# Reading an antibody interface on ZapA

The antibody Fv studied here covers a mostly helical surface of cell division protein ZapA from a Candidatus Rokubacteria bacterium. Two helical stretches and the loop between them present a patch of leucines, flanked by acidic and basic side chains.

Target sequence: MTTNEPARIELTLLGQTLTVRSEADPAYLRSLAAFVEKRVTALQQGGVRDPMKALVLAALEIADDLHRAREEKTRDAGEVEARLGALVELLDRVASDPPRRT

Starting design: VH: EVQLVESGGGLVKPGGSLRLSCAASGFSISRDVMHWVRQTPEKRLEWVATIDNDGSQIYFPDSVKGRFTISRDNAKNSLYLQMNSLRAEDTAVYYCARSRGLFEDIGFGRIDVWGQGTTVTVSS VL: DIVMTQTPLSLSVTPGQPASISCKSSQRLDEEDEPIILNWYLQKPGQSPQLLIYYVSIRASGVPDRFSGSGSGTDFTLKISRVEAEDVGVYYCMQGFDNSITFGGGTKVEIK

All structures and effects on binding described here come from computation, not measurement. Antibody residues carry the prefix H: (heavy chain) or L: (light chain), and residues without a prefix belong to ZapA. Numbering is sequential along each chain. Each candidate is built on and compared with the working design, the best so far.

## Candidate 1

What follows from combining H:Asp32Gly with L:Ser57Gly?

Prediction: The candidate ranks about level with the start, which remains the working design. H:Asp32 in CDR-H1 forms a salt bridge with Arg68, while L:Ser57 in CDR-L2 grazes Ala42 and Gln45. Glycine removes these side chains, but the new complex cannot be modelled reliably, so contacts do not explain the tie.

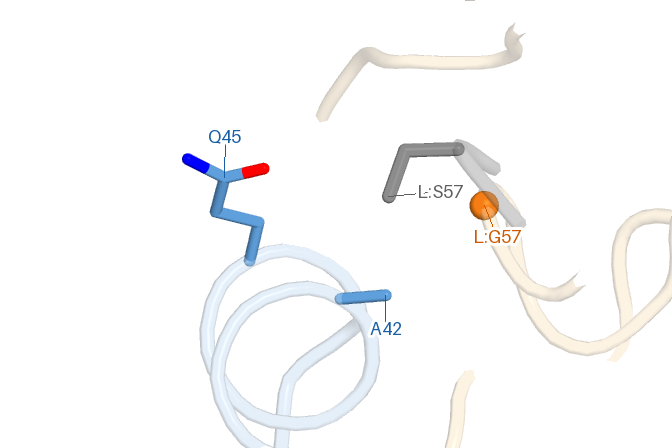
L:Ser57Gly is shown near Ala42 and Gln45, with the old side chain gray, the new residue orange and the target's residues blue. Each close-up shows one of several predicted models, with close polar atoms joined by dashes; the discussion ignores those that don't recur across predictions.

## Candidate 2

How does the design fare with H:Val33Gly and L:Arg59Gln?

Prediction: Predicted affinity rises sharply, and this becomes the working design. In CDR-L2, L:Arg59 holds a positive charge close to Lys38. Neutral glutamine hydrogen-bonds to that lysine, which also gains a salt bridge with framework residue L:Asp65. Elsewhere, L:Tyr55 leaves Leu43 and H:Arg31 nears the like-charged Arg68.

Relief of repulsion at Lys38 is a plausible cause. However, the CDR-H1 mutation may contribute indirectly, although neither valine nor glycine there keeps a target contact.

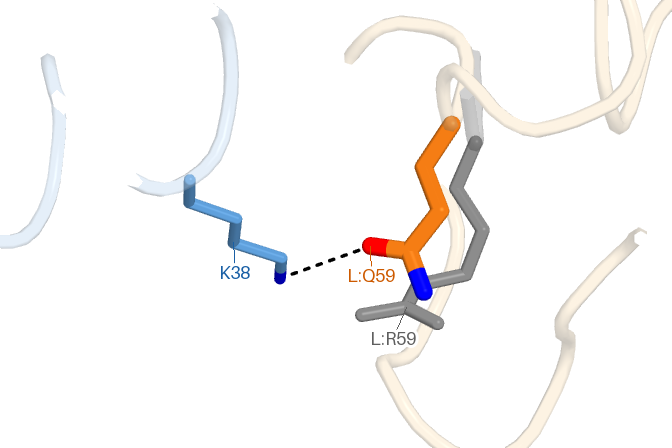
L:Arg59Gln is shown beside the target's Lys38.

## Candidate 3

What is the effect of H:Arg100Trp together with L:Tyr54Leu?

Prediction: The pair underperforms badly in silico and is dropped. H:Arg100 in CDR-H3 forms salt bridges with Asp64 and Asp65 while lying against Arg68. Tryptophan rests on Asp64 and Arg68 but offers the acids no countercharge. Framework residue L:Tyr54 touches and hydrogen-bonds to Glu61, whereas leucine makes no lasting contact. Either loss of a polar partner for this acidic stretch could explain the fall.

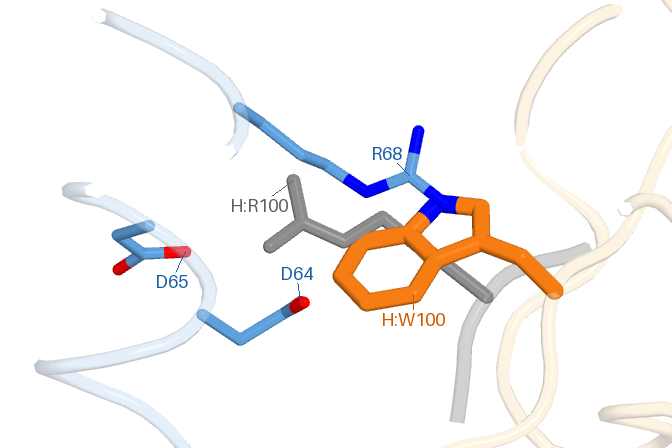
H:Arg100Trp is shown with the target's Asp64, Asp65 and Arg68.

## Candidate 4

What does L:Asp33Gln do?

Prediction: By the model, this candidate is far less likely to bind, so aspartate stays. L:Asp33 in CDR-L1 hydrogen-bonds to the backbone of Arg49 and Asp50, despite the latter's like charge, and its own backbone bonds to Lys53. With glutamine, these give way to a backbone-to-backbone bond with Gly47.

The L:Glu34–Lys53 and H:Arg100–Asp64 salt bridges also disappear, and L:Tyr54 switches from Glu61 to Arg39. The longer side chain probably fits the target's loop poorly and shifts the wider interface.

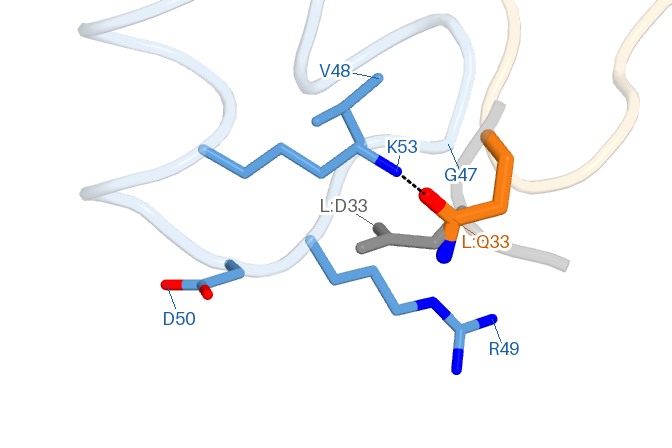
L:Asp33Gln is shown with the target's Gly47 to Asp50 and Lys53.

## Candidate 5

How does L:Glu32Asp compare with the working design?

Prediction: The mutation is predicted to be tolerated, with no clear gain, and is not kept. Neither acid at this CDR-L1 position engages ZapA consistently, which may be why shortening the side chain matters little.

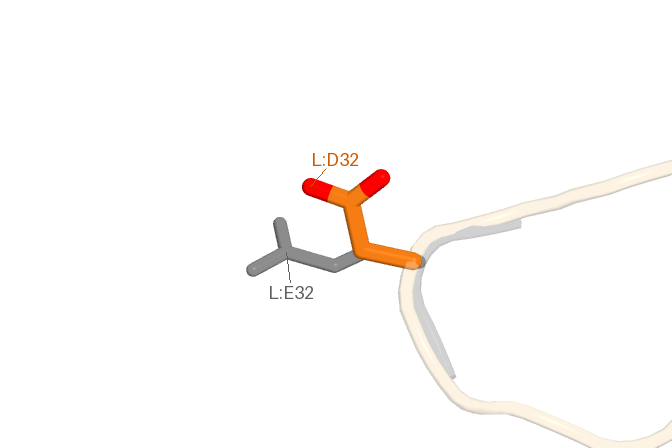
L:Glu32Asp is shown with no target residue near enough to draw.

## Candidate 6

What happens with H:Phe27Arg and L:Asp33His?

Prediction: Predicted affinity falls steeply, and the working design stands. H:Phe27 in CDR-H1 only brushes Arg75, whereas L:Asp33 bonds to the target's loop. The candidate has no dependable modelled placement, so its contacts are unknown. A poorly fitting histidine ring would agree with candidate 4, but the new arginine may share the blame.

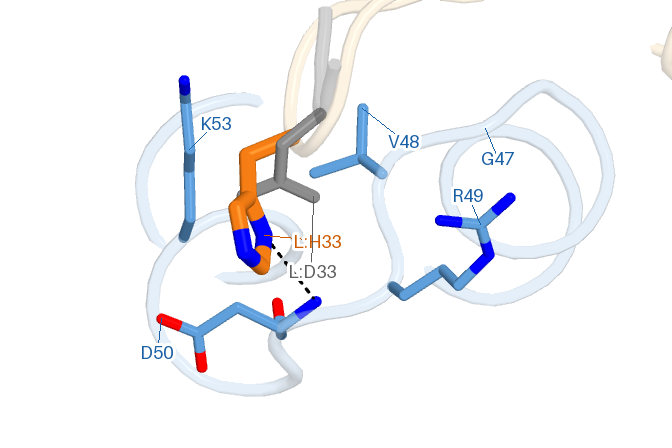
L:Asp33His is shown with the target's Gly47 to Asp50 and Lys53.

## Candidate 7

Where does L:Asp33Tyr rank?

Prediction: It ranks far worse and is set aside. The model settles on no convincing arrangement of the complex. By inference, a bulky aromatic side chain cannot reproduce aspartate's close hydrogen bonding to the backbone of Arg49 and Asp50.

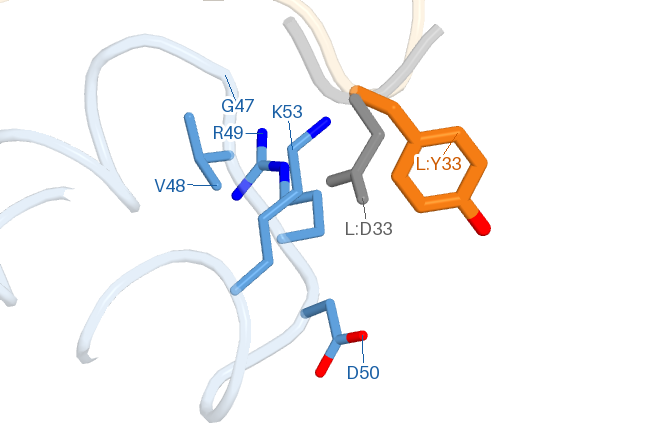
L:Asp33Tyr is shown with the target's Gly47 to Asp50 and Lys53.

## Candidate 8

What comes of pairing H:Arg31Ser with H:Arg110Tyr?

Prediction: This candidate underperforms in silico, so both arginines stay. H:Arg31 in CDR-H1 forms a salt bridge with Glu71, and H:Arg110 in CDR-H3 pairs with Glu61 and Asp65. Neither replacement holds a contact. The arginines also sit near like charges, Arg68 and Arg39 respectively, but the lost attraction seems to outweigh any relief. This comparison cannot say which mutation is responsible.

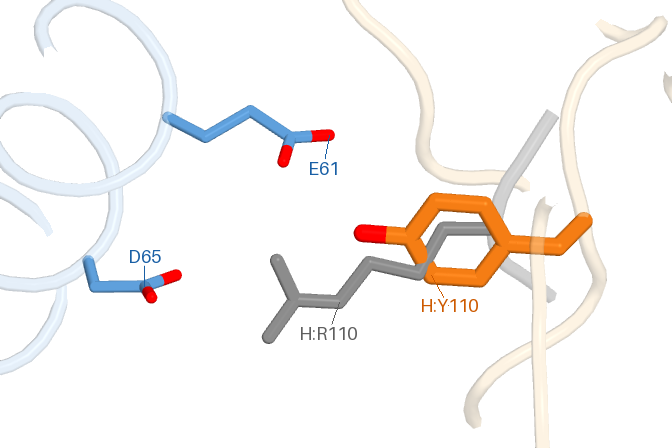
H:Arg110Tyr is shown with the target's Glu61 and Asp65.

## Candidate 9

How do H:Asp52Ser and L:Asp33Asn affect the design?

Prediction: Together they are predicted to be advantageous, and both enter the working design. L:Asn33 preserves the hydrogen bonds to the backbone of Arg49 and Asp50, and its own backbone still bonds to Lys53, but it puts no negative charge beside Asp50. Unlike glutamine, histidine or tyrosine, asparagine matches aspartate's size, suggesting that neutrality helps only when the shape fits.

H:Asp52Ser in CDR-H2 has no stable target contact before or after, though its contribution cannot be separated out.

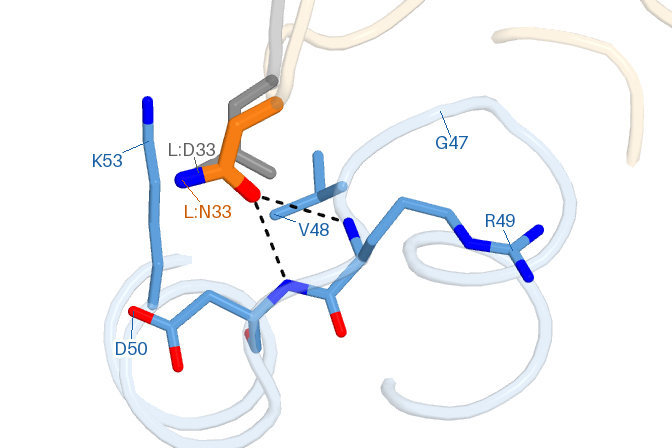
L:Asp33Asn is shown with the target's Gly47 to Asp50 and Lys53.

## Candidate 10

What follows from L:Ser57Ala?

Prediction: The candidate outperforms the working design in silico and replaces it. In this background, the CDR-L2 serine touches Ala42 and hydrogen-bonds to its backbone. Alanine gives up the bond but keeps the packing, and L:Pro35 gains contact with Leu57. A methyl group may suit this nonpolar spot better than a hydroxyl, which must shed water to make its bond.

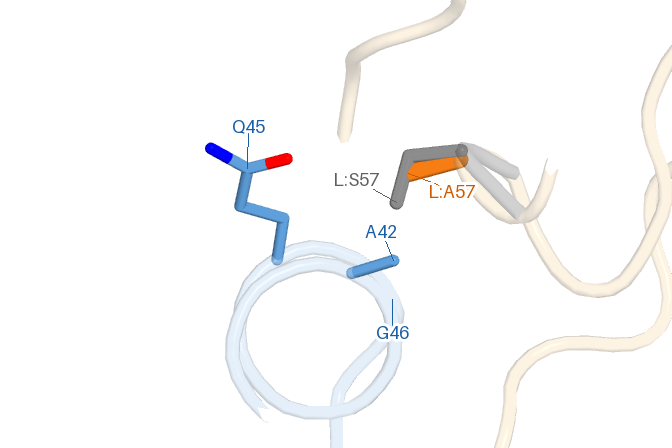
L:Ser57Ala is shown with the target's Ala42, Gln45 and Gly46.

## Candidate 11

How does the design fare with H:Arg31Lys and L:Gln59Tyr?

Prediction: Binding becomes less likely, by the model, and neither mutation is kept. H:Lys31 retains the Glu71 salt bridge and adds a hydrogen bond to His67, while H:Phe103 gains packing against Leu60. L:Tyr59 leans on Lys38 without glutamine's hydrogen bond, and the L:Asp65–Lys38 salt bridge is lost. The poorer polar pairing around Lys38 is the likelier cause, although neither mutation is tested alone.

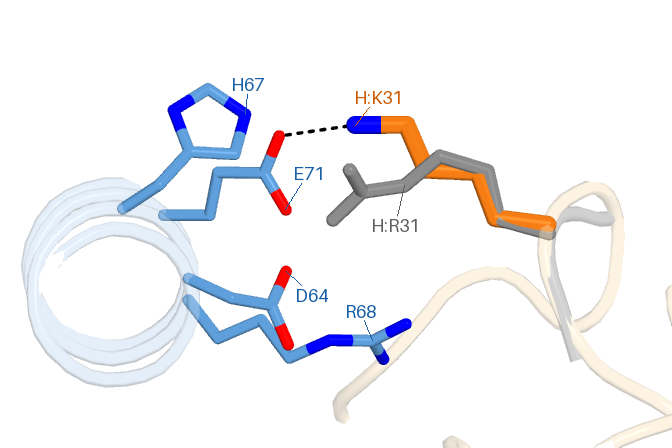
H:Arg31Lys is shown with the target's Asp64, His67, Arg68 and Glu71.

## Candidate 12

What is the effect of H:Arg31Tyr with L:Ala57Ser?

Prediction: The combination is predicted to be severely damaging and is discarded. H:Tyr31 loses the Glu71 salt bridge and merely skims Arg68. L:Ser57 trades packing against Ala42 for a bond to its backbone, and L:Pro35 leaves Leu57. Reversing candidate 10 probably explains part of the drop, and its size suggests that the tyrosine costs something too.

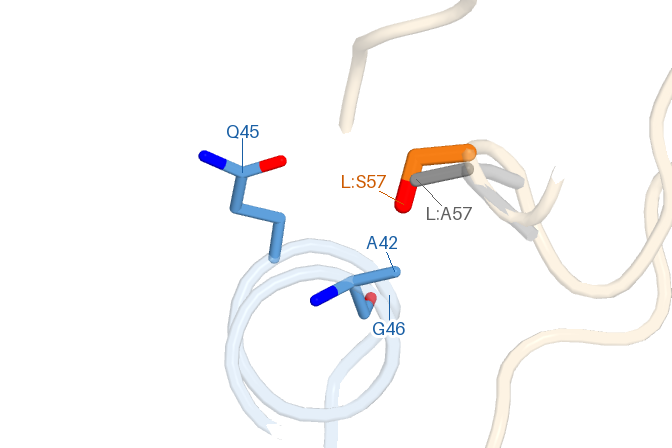
L:Ala57Ser is shown with the target's Ala42, Gln45 and Gly46.

## Candidate 13

What does H:Arg110Gly do?

Prediction: Predicted affinity holds roughly steady, and the working design is unchanged. Glycine loses the salt bridges with Glu61 and Asp65 but also removes a positive charge near Arg39. Meanwhile, H:Phe103 gains contact with Leu43 and H:Leu102 leaves Leu60. These effects may cancel. The decline in candidate 8 therefore more plausibly reflects losing H:Arg31 or accommodating H:Tyr110.

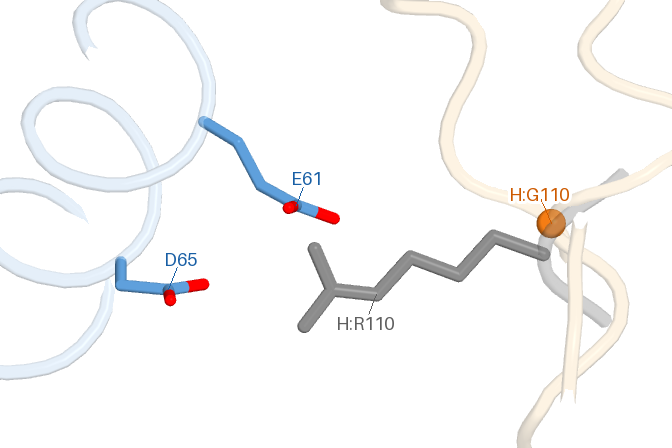
H:Arg110Gly is shown with the target's Glu61 and Asp65.

## Candidate 14

What happens with H:Arg100Lys and L:Tyr54Glu?

Prediction: The pair ranks worse and is not carried forward. H:Lys100 still pairs with Asp65 and lies against Arg68, but loses Asp64, which H:Arg110 takes up in place of Glu61. L:Glu54 replaces tyrosine's hydrogen bond and packing with a like charge beside Glu61. Either mutation could hurt. The retained positive charge may explain why the decline is milder than in candidate 3.

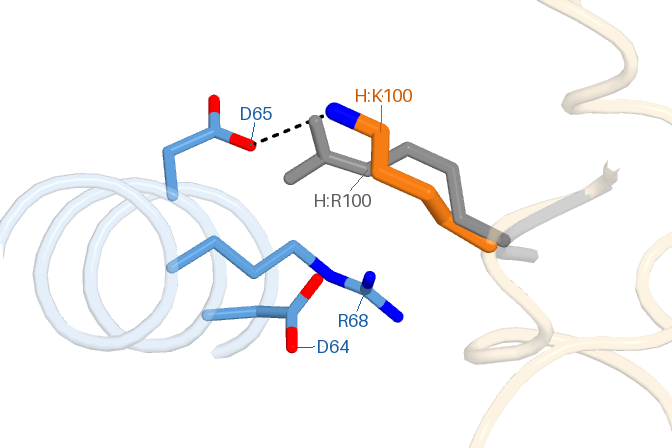
H:Arg100Lys is shown with the target's Asp64, Asp65 and Arg68.

## Candidate 15

How does H:Arg110Lys compare with the working design?

Prediction: The two perform about equally in silico, so arginine stays. Lysine keeps the salt bridge with Asp65 but is no longer close to Glu61 or Arg39, and H:Arg100 exchanges Asp64 and Asp65 for Glu72. This charged network appears able to rearrange at little cost.

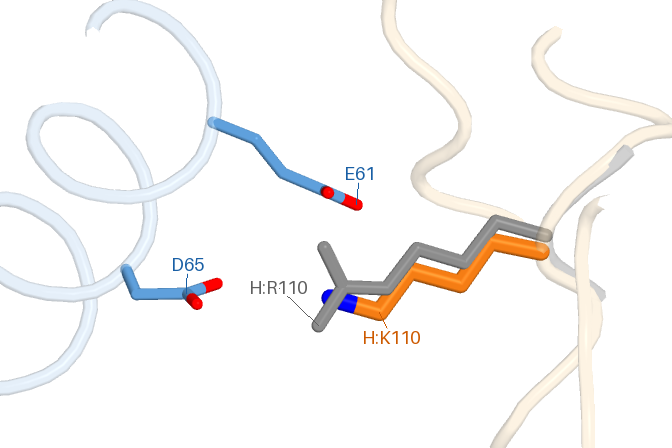
H:Arg110Lys is shown with the target's Glu61 and Asp65.

## The resulting design

Candidate 10 is the best overall, ranking far better than the start with a confidently predicted interface. It carries H:Val33Gly, H:Asp52Ser, L:Asp33Asn, L:Ser57Ala and L:Arg59Gln.

Final sequence: VH: EVQLVESGGGLVKPGGSLRLSCAASGFSISRDGMHWVRQTPEKRLEWVATISNDGSQIYFPDSVKGRFTISRDNAKNSLYLQMNSLRAEDTAVYYCARSRGLFEDIGFGRIDVWGQGTTVTVSS VL: DIVMTQTPLSLSVTPGQPASISCKSSQRLDEENEPIILNWYLQKPGQSPQLLIYYVAIQASGVPDRFSGSGSGTDFTLKISRVEAEDVGVYYCMQGFDNSITFGGGTKVEIK

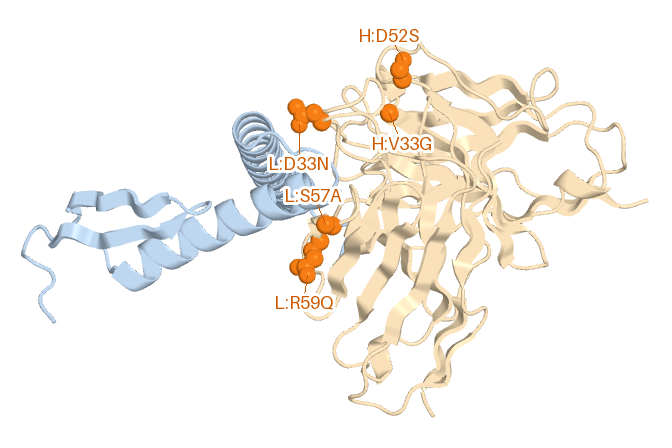
The whole final complex is shown with ZapA pale blue, the antibody pale orange and the side chains that differ from the start as orange spheres.

## What ZapA wants from a binder

At the target's loop, the predictions favor a short hydrogen-bonding side chain, L:Asn33, against the backbone of Arg49 and Asp50. On the preceding helix, they favor small, nonpolar L:Ala57 against Ala42 and, on evidence from paired mutations, neutral, polar L:Gln59 beside Lys38.

Along the other helix, paired mutations support positive charge at H:Arg100 for Asp64 and Asp65 and at H:Arg31 for Glu71, with L:Tyr54 bonding to Glu61. H:Leu102, H:Phe103, L:Pro35 and L:Ile58 cover the leucine patch in the model, although no candidate varies them. H:Arg110 accepts glycine or lysine, so a modelled salt bridge is not necessarily an essential one.

The predictions argue against long or bulky replacements for L:Asn33, like charges facing Lys38, Asp50 or Glu61, and aromatic rings in place of H:Arg31, H:Arg100 or L:Gln59.